# Fitting a nanobody to an acidic, helical site on a DUF1493 protein

A surface that mixes carboxylates with exposed nonpolar side chains makes two demands on a binder. The nonpolar patches need close-fitting cover, while the acidic groups beside them need either polar partners or continued access to water. The helical site considered here, on a DUF1493 family protein from Alteromonadales, poses this problem to a nanobody.

Target sequence: MESTERLNLFLIECGLDKYVKNDSDLDIKLFHDLDFYGDVAESCIELLRDKYGVDTSYFIFEDYFPDEFPGNTQFQKVLVSLIPFLRKKHVDKSRYKPFTFNKIKCAIASGRLT

Starting nanobody: QVQLQESGGGLVQAGSSLRLACAATGSISKFNSMGWYRQAPGKQRGMVAIITDDGYTYYADSVKGRFTISRDNAKNTVYLQMNSLKPEDTATYYCHATGWESVNGRLRLYPYWGQGTQVTVSS

Computed backbone of the complex, before any changes:
């Protein structure tokens, strides 16, 4: 399977294929542009490692993505049901390195996420 | 627990049609994608067709124009209409789905697989 086909399949599995329709979309940043971070980002990195055979051993997740907001536990379920109107707290995005779809494509092609 | 149940496999002659169905049941009501993979003896499991929750479809080149995937989102059921079957289409066909599931307060992406249904196309 070509690396482009493997990228497309990965994006479909993560529900991200709708953001990548042409080559210019590969510059889109998962966190900075799409607010893709925390548990969902972590799970997609695990898929990249476990199904796509990508070596993630040198990848430092916290350099690119914030962790979930503290309410992702049992408190999150209560707060989400009570806080439909609370604004999402803005994280200082300048603190994090950009993580693009092109980085995923390159990781699949090379077998290493750096 | 999510379960995928395939149906519609069998033995047919080349040129015939078959329709596979896969019904999803269990704790998850919405999938990012559903579709079909196949595996012939001694081969790796390969994608045949995928349909997304938005209705976009993807096909392996070997089946384009002959196979059609469709989905009933209300029933979480995916169908594969297989026309103009060839002996090369002989394989075990597996239903596949992916979706997000909350486990211990964390969202995780899970792949789900059916048990497979045999399609045999004789010349």
């Amino acid at each position: 399977m070509e690396s482009t086909e493997r990228l497309n399949l990965f994006l479909i599995e993560c529900g991200l294929d709708k953001y990548v329709k042409n080559d210019s979309d590969l510059d889109i940043k998962l966190f900075h542009d799409l607010d893709f971070y925390g548990d969902v980002a972590e799970s997609c990195i695990e898929l990249l490692r476990d199904k796509y055979g990508v070596d993630t051993s040198y990848f430092i997740f916290e350099d690119y993505f914030p962790d979930e907001f503290p309410g992702n536990t049992q408190f999150q379920k209560v707060l989400v049901s009570l806080i439909p109107f609370l604004r999402k707290k803005h994280v200082d995005k300048s603190r994090y390195k950009p993580f693009t779809f092109n980085k995923i494509k390159c990781a699949i092609a090379s077998g290493r996420l750096t | 627990q999510v379960q995928l149940q395939e149906s519609g496999g069998g033995l047919v002659q080349a040129g015939s049609s078959l329709r596979l169905a896969c019904a999803a049941t269990g704790s998850i009501s919405k999938f990012n994608s559903m579709g079909w993979y196949r595996q012939a003896p001694g081969k790796q499991r390969g994608m045949v067709a995928i349909i997304t929750d938005d209705g976009y479809t993807y096909y392996a080149d070997s089946v384009k124009g002959r196979f059609t995937i469709s989905r009933d989102n209300a029933k979480n059921t995916v169908y594969l209409q297989m026309n103009s079957l060839k002996p090369e289409d002989t394989a075990t066909y597996y239903c596949h789905a992916t979706g997000w599931e909350s486990v211990n307060g964390r969202l995780r992406l899970y792949p789900y697989w059916g048990q497979g249904t045999q399609v045999t196309v004789s010349s």

Residues are numbered sequentially along each chain, without an antibody numbering scheme. At the start, the nanobody's CDR1 and CDR2 loops meet the target between Ile12 and Asp17, while CDR3 spans Glu13, Cys14 and the helix from Asp39 to Glu46. Each mutant is made from the running best and compared with it. All structures and outcomes here are computed predictions, and none has been checked by experiment.

## T52S

Thr52 in CDR2 only grazes the target's Ile12 and Asp17, and serine removes its methyl group. Predicted affinity rises, making this mutant the running best. Ser52 hydrogen-bonds to Asp17, and the binder's Tyr56 gains packing and a hydrogen bond with the target's Lys21. The smaller side chain may orient its hydroxyl more freely.

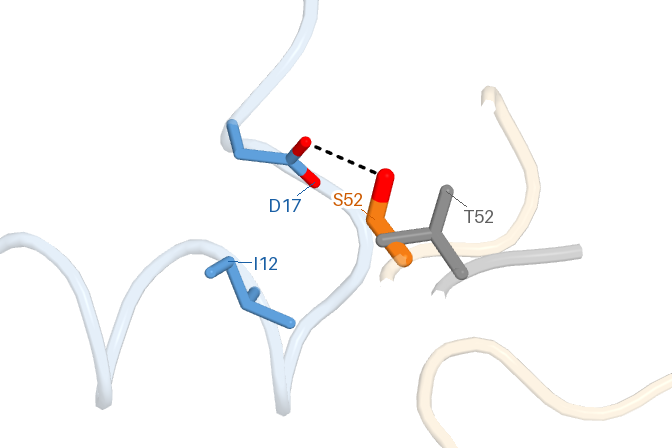
T52S beside the target's Ile12 and Asp17, with the old side chain in gray, the new one in orange and target residues in blue. In every panel, a dashed line is a polar contact in that particular model; a bond that most other predictions lack is treated as absent in the text.

## L109S

Serine next replaces Leu109 in CDR3, which rests against the target's Glu13 and Cys14 and makes a backbone hydrogen bond to Ser43. Predicted binding is far weaker, so leucine stays. The mutant cannot be placed reliably on the target, leaving no contacts to interpret. A small polar group probably cannot stand in for the nonpolar bulk here.

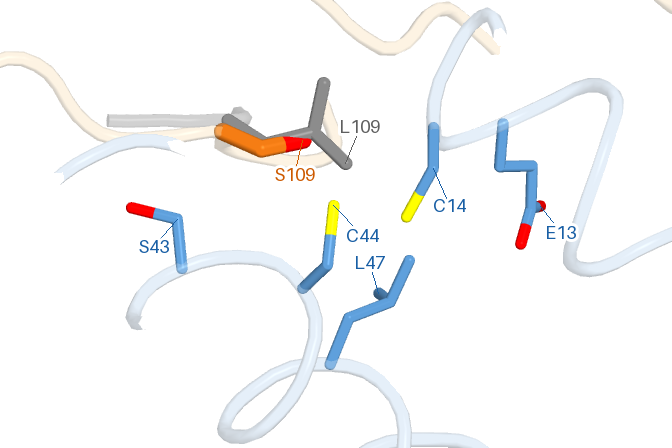
L109S with the target's Glu13, Cys14, Ser43, Cys44 and Leu47.

## R108K

Arg108 in CDR3 forms a salt bridge with the target's Glu46, and lysine offers the same charge on a shorter side chain. Predicted affinity is essentially unchanged, and arginine is retained. Lys108 only brushes Ser43 and Glu46, which suggests that this particular bridge is dispensable, at least while a positive charge remains nearby.

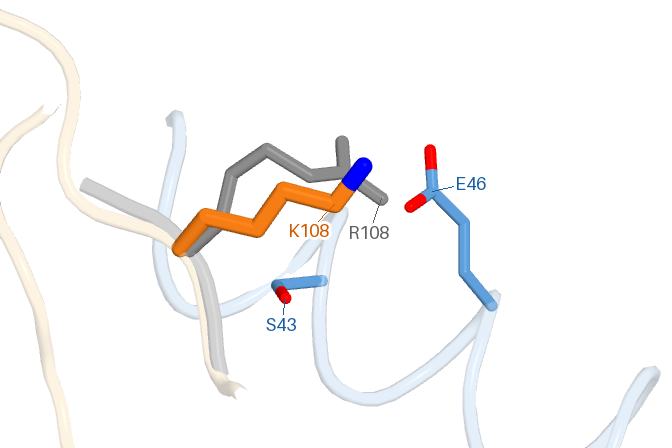
R108K near the target's Ser43 and Glu46.

## L109I

Isoleucine shifts the branch point of Leu109, the CDR3 side chain lying on the target's Glu13 and Cys14. The two designs are about level by the score, and leucine remains. Ile109 keeps the backbone bond to Ser43 and contacts Cys14, Cys44 and Leu47. Elsewhere, the binder's Tyr56 leaves Lys21 and its Thr98 loses a hydrogen bond to Glu13. Taken with the serine result, this suggests that nonpolar bulk matters more than exact shape.

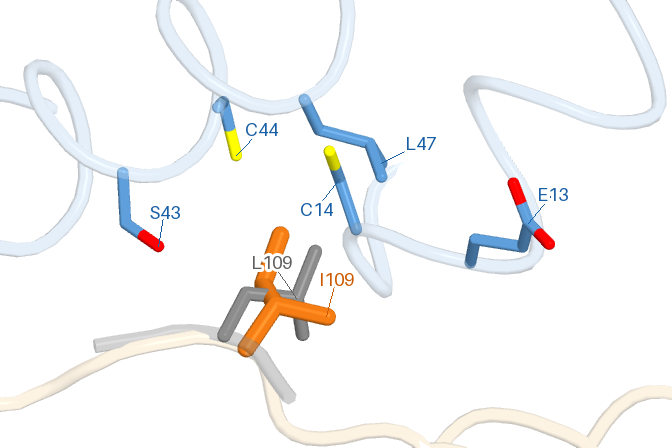
L109I among the target's Glu13, Cys14, Ser43, Cys44 and Leu47.

## Y58I

In the running best, Tyr58 of CDR2 hydrogen-bonds to the target's Glu5 and lies against Glu5 and Leu9. With isoleucine in its place, the modelled interface improves, and the replacement is carried forward.

Ile58 nestles against Asn8, Leu9 and Ile12. The binder's Tyr56 trades its Lys21 contacts for Ile12, and Ser52 loses its bond to Asp17. A better fit to the aliphatic patch of Leu9 and Ile12 seems to outweigh the lost hydrogen bonds, which often contribute little where water competes for them.

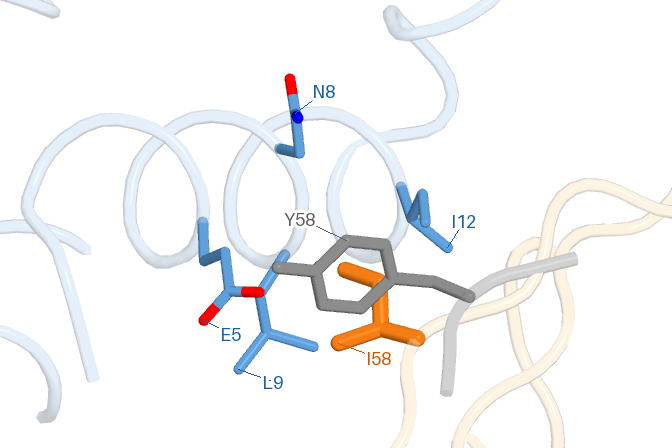
Y58I with the target's Glu5, Asn8, Leu9 and Ile12.

## S33D/Y56F

Ser33 in CDR1 becomes aspartate and Tyr56 in CDR2 becomes phenylalanine. Both original residues touch the target's Ile12. Predicted affinity falls sharply, and the pair is discarded. No dependable binding arrangement emerges. A new carboxylate near the target's Glu13 is a plausible cause, but this mutant alone cannot separate the two replacements.

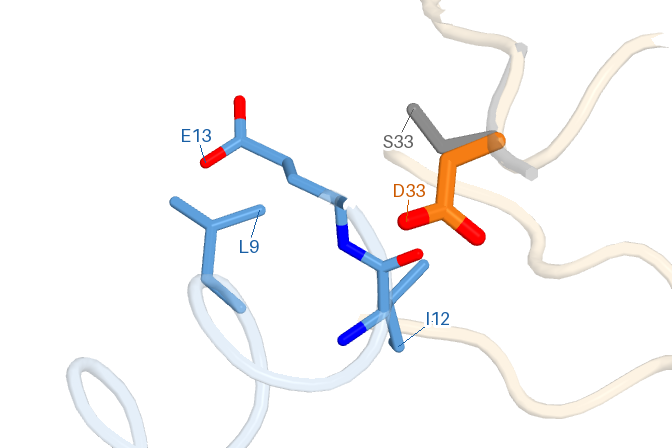
S33D, with the mutant laid onto the earlier design's pose, beside the target's Leu9, Ile12 and Glu13.

## T98Y

Thr98 in CDR3 touches the target's Glu13 and hydrogen-bonds to its backbone. The much larger tyrosine is predicted to boost binding, and it joins the running best. Tyr98 gives up the hydrogen bond but stays against Glu13 and reaches Leu47 and Lys51, while the binder's Leu109 also gains contact with Leu47. The ring probably helps by spanning two target helices.

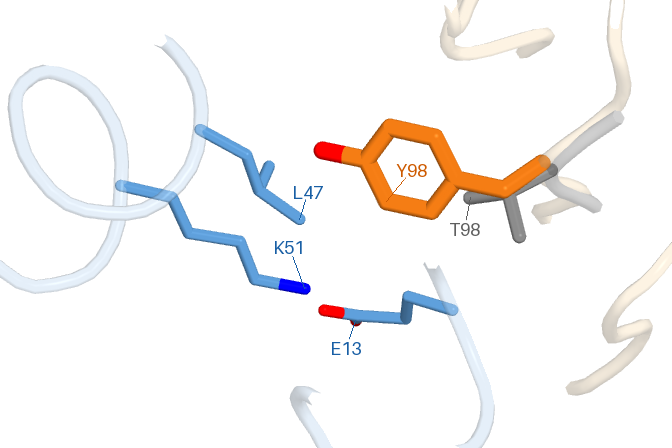
T98Y alongside the target's Glu13, Leu47 and Lys51.

## Y56F

This time phenylalanine alone replaces the binder's Tyr56, which leans on the target's Ile12. Predicted binding hardly moves, and tyrosine is kept. Phe56 makes the same contact, so the hydroxyl appears unimportant. That points to S33D as the likelier source of harm in the earlier pair, although the background now includes Tyr98.

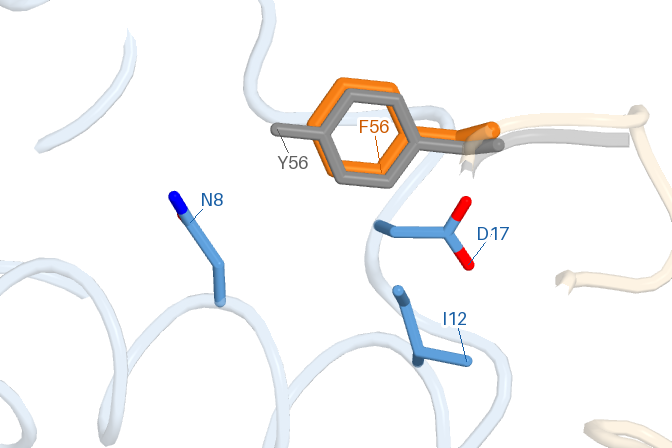
Y56F near the target's Asn8, Ile12 and Asp17.

## Y98N

Asparagine replaces the binder's Tyr98, whose ring meets the target's Glu13, Leu47 and Lys51. The mutant is inferior by the score and is set aside. Asn98 touches Glu13 and hydrogen-bonds to it, but reaches neither of the other two. As with threonine, a local hydrogen bond seems to be worth less than the reach of the ring.

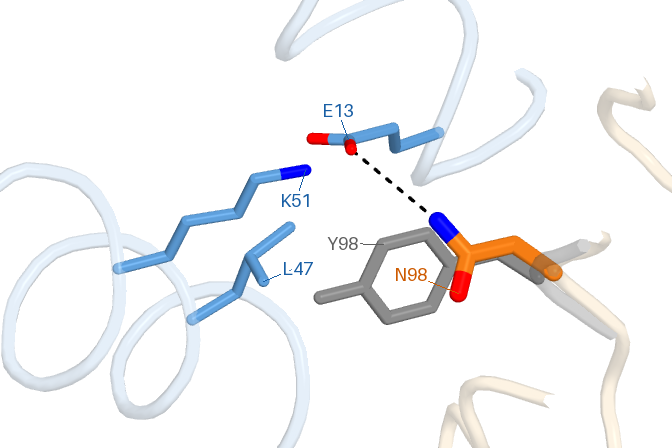
Y98N with the target's Glu13, Leu47 and Lys51.

## W100M

Trp100 in CDR3 covers the target's Val40, Ser43 and Cys44. When it becomes methionine, the modelled interface deteriorates, so tryptophan stays. Met100 touches only Val40, and the binder's Leu109 loses Leu47. A slim, flexible chain probably cannot cover this helix face as the broad indole does.

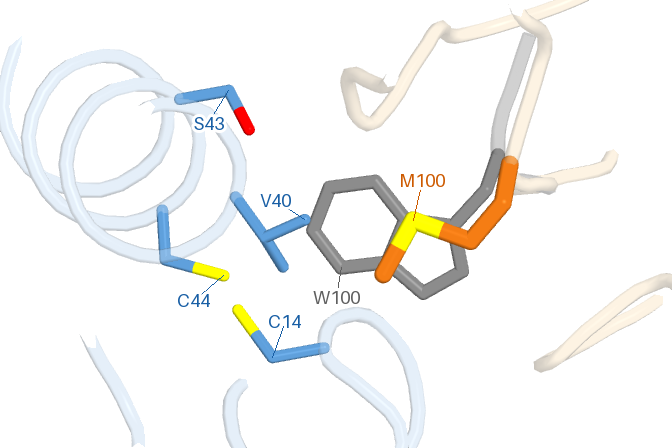
W100M beside the target's Cys14, Val40, Ser43 and Cys44.

## I58F/Y98D

Phenylalanine replaces Ile58, which sits on the target's Asn8, Leu9 and Ile12, and aspartate replaces Tyr98, which meets Glu13, Leu47 and Lys51. Predicted binding is much weaker, and neither is adopted.

Phe58 now contacts Met1, Glu5 and Leu9, while Asp98 presses a negative charge against Glu13. The binder's Asn32 also loses packing with Glu13, as does Leu109 with Leu47. Repulsion and loss of the tyrosine ring are likely contributors, but the share due to Phe58 is unknown.

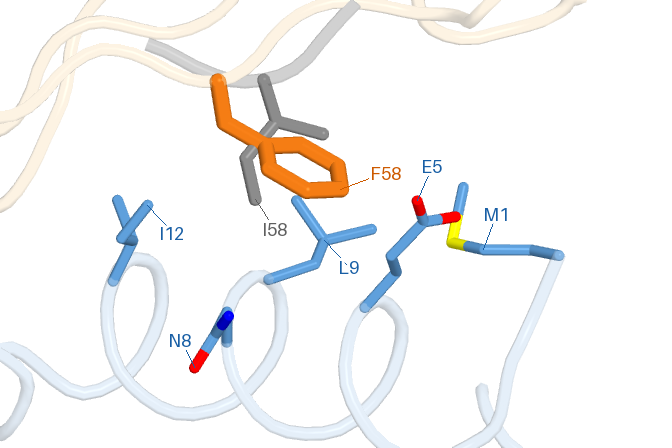
I58F with the target's Met1, Glu5, Asn8, Leu9 and Ile12.

## S33T

Ser33 in CDR1 now makes only glancing contact with the target's Ile12 and Glu13, and threonine adds a methyl group. Predicted affinity falls steeply, so serine is retained. Thr33 sits more fully against both residues, but its neighbour Asn32 loses packing with the target's Glu13 and Gly15. The position may be too tight for extra bulk, which would also fit the aspartate mutant.

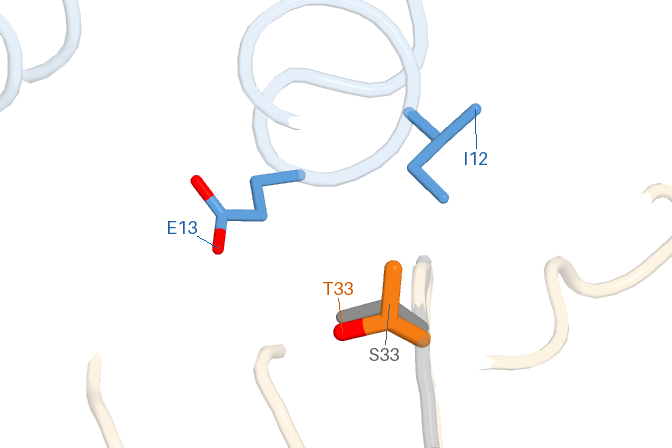
S33T next to the target's Ile12 and Glu13.

## R106K

Arg106 in CDR3 lies against the target's Asp39 and forms salt bridges with Asp39 and Glu42. Lysine leaves predicted binding about the same and is not carried forward. Lys106 still touches Asp39 but makes neither bridge. As at position 108, precise ion pairing seems to add little when the charge is preserved.

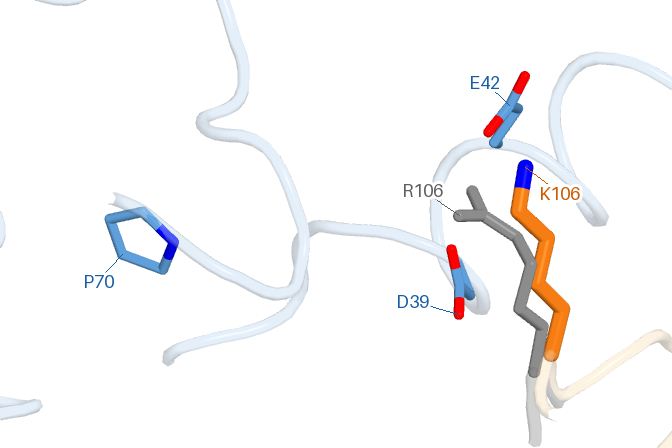
R106K near the target's Asp39, Glu42 and Pro70.

## R106L/L107P

In CDR3, leucine replaces Arg106, the partner of the target's Asp39 and Glu42, and proline replaces Leu107, which touches Val40. The pair is predicted to diminish binding and is dropped. Leu106 contacts Asp39 without salt bridges, and Pro107 meets Asp39 and Val40. The cost could come from losing a positive charge beside acidic residues, from proline's constraint on the loop, or from both.

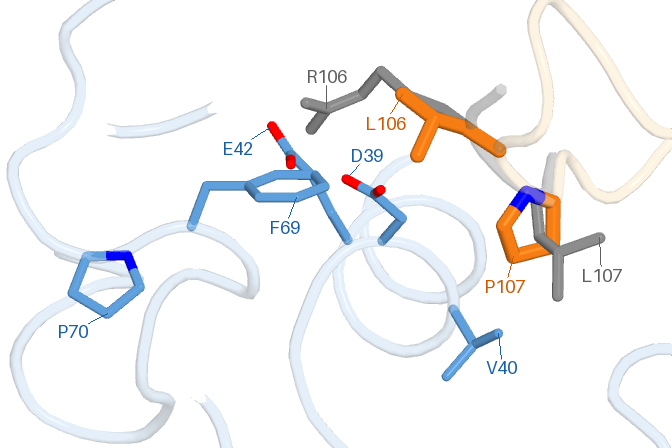
R106L/L107P with the target's Asp39, Val40, Glu42, Phe69 and Pro70.

## S52K/Y56T

Ser52 and Tyr56 of CDR2, both resting on the target's Ile12, become lysine and threonine. The modelled interface deteriorates, leaving the running best unchanged.

Lys52 touches Ile12 and forms a salt bridge with Asp17, and the binder's Asp54 no longer sits close to that acid. However, Thr56 finds no lasting contact, and Ile58 loses the target's Asn8. Lost packing or the burden of accommodating lysine may outweigh the better charge pairing.

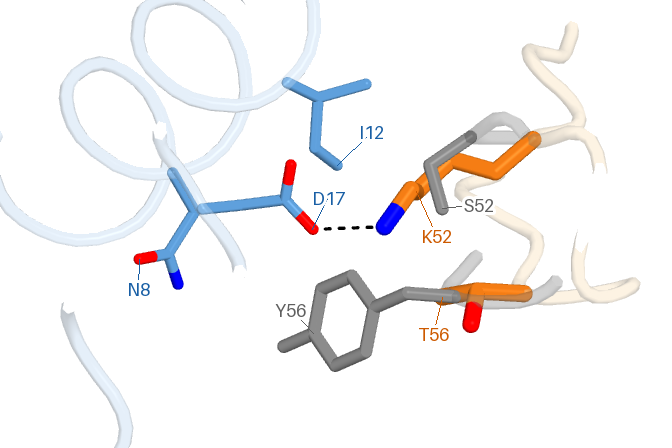
S52K/Y56T beside the target's Asn8, Ile12 and Asp17.

## N32L

Asn32 in CDR1 hydrogen-bonds to the backbone of the target's Glu13 and lies against Glu13 and Gly15. With leucine, similar in size but nonpolar, predicted affinity falls, and asparagine stays. Leu32 touches Cys14 and Gly15 but cannot make the side-chain hydrogen bond. This stretch of target backbone probably needs a polar partner.

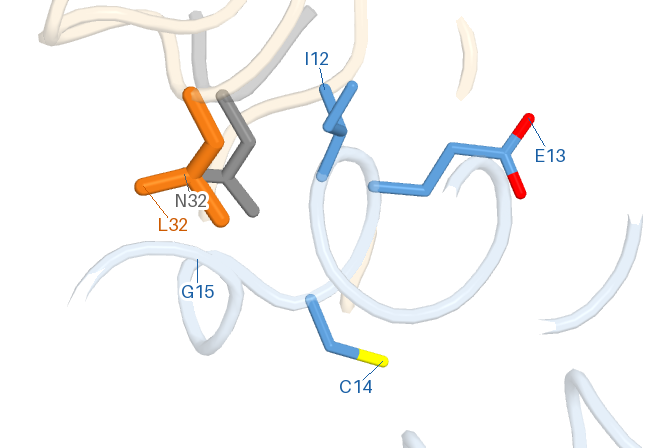
N32L with the target's Ile12, Glu13, Cys14 and Gly15.

## D54Q/Y56N

Glutamine replaces Asp54, whose negative charge sits near the target's Asp17, and asparagine replaces Tyr56, which touches Ile12. This CDR2 mutant is superior by the score and becomes the running best. Gln54 lies against Asp17 and Lys18, and Asn56 hydrogen-bonds to Asp17. Neutral amides plausibly relieve repulsion while supplying a donor to the carboxylate, though neither replacement can be credited alone.

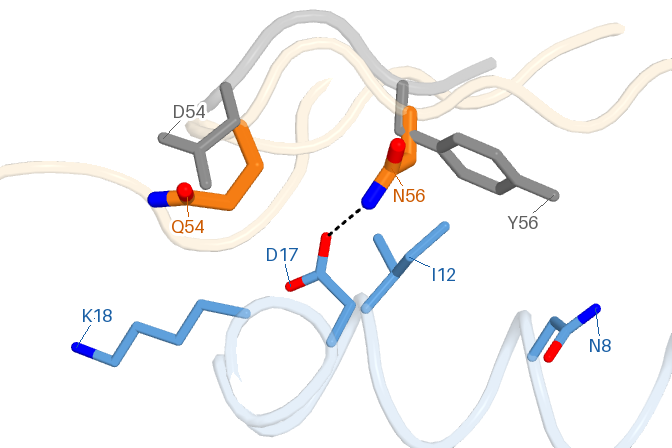
D54Q/Y56N near the target's Asn8, Ile12, Asp17 and Lys18.

## L107E

Leu107 in CDR3, in contact with the target's Val40, becomes glutamate. Predicted affinity holds roughly steady, and leucine is kept. Glu107 also touches Val40, perhaps through its methylene groups while the carboxylate stays in water.

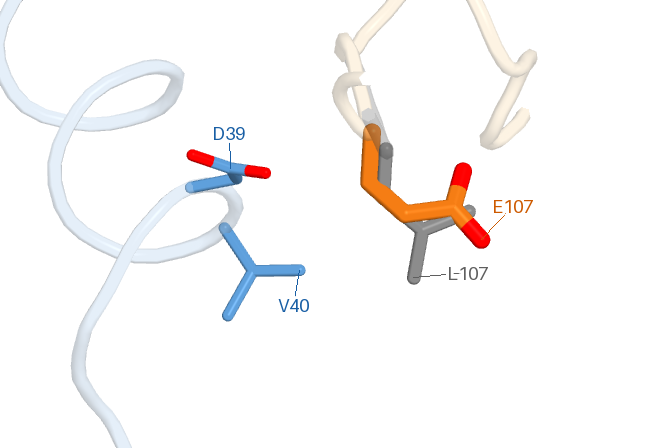
L107E beside the target's Asp39 and Val40.

## D53N

Asp53 in CDR2 carries a negative charge near the target's Asp17, and asparagine neutralizes it. The mutant is about equal by the score, so aspartate remains. Asn53 has no persistent target contact. The contacts do not explain why removing this apparent repulsion brings no gain.

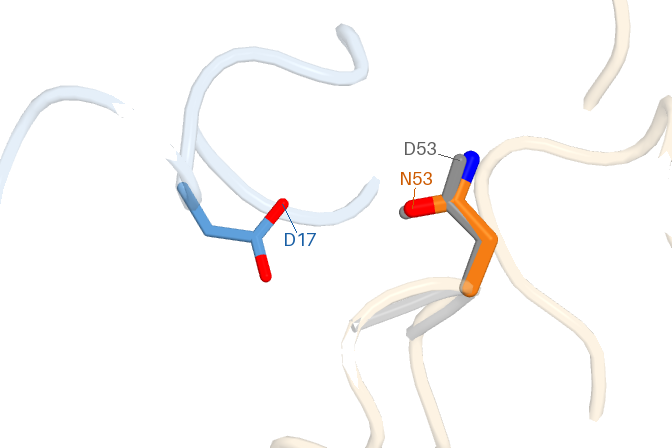
D53N with the target's Asp17.

## The resulting design

The overall best carries T52S/D54Q/Y56N/Y58I/T98Y. It is far superior to the starting nanobody by the score, and its interface is predicted with confidence.

Final nanobody: QVQLQESGGGLVQAGSSLRLACAATGSISKFNSMGWYRQAPGKQRGMVAIISDQGNTIYADSVKGRFTISRDNAKNTVYLQMNSLKPEDTATYYCHAYGWESVNGRLRLYPYWGQGTQVTVSS

In this model, Ser52 and Asn56 both hydrogen-bond to the target's Asp17, and Tyr98 rests on Glu13 and Leu47. The framework also takes part, with Tyr37 hydrogen-bonding to the target's Lys51 and Lys64 forming a salt bridge with its Glu5.

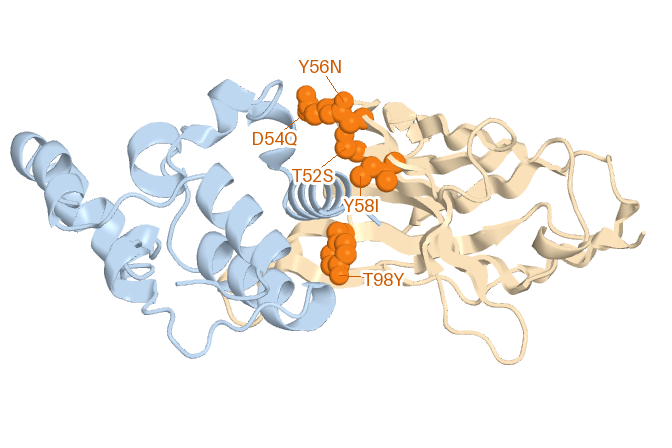
The whole final complex, with the target in pale blue, the binder in pale orange and side chains that differ from the start as orange spheres.

## What this target wants from a binder

The predictions favor well-fitted nonpolar cover despite the site's acidity. That means isoleucine at binder position 58 over the target's Leu9 and Ile12, tyrosine at 98 reaching from Glu13 to Leu47, tryptophan at 100 across Val40, Ser43 and Cys44, and leucine or isoleucine at 109 beside Cys14.

Around this packing they favor neutral polar groups: asparagine at 32 for the target's Glu13 backbone, a small serine at 33, and serine at 52 with the pair of amides at 54 and 56 around Asp17. Positions 106 and 108 each accept arginine or lysine, while 107 tolerates glutamate and 53 tolerates asparagine.

The models argue against enlarging position 33, shrinking 98, 100 or 109, and making 32 nonpolar. Acidic side chains near the target's Glu13 also look unfavorable, although that evidence comes only from paired replacements. An added salt bridge or hydrogen bond is no assurance of stronger predicted binding when nearby packing is lost.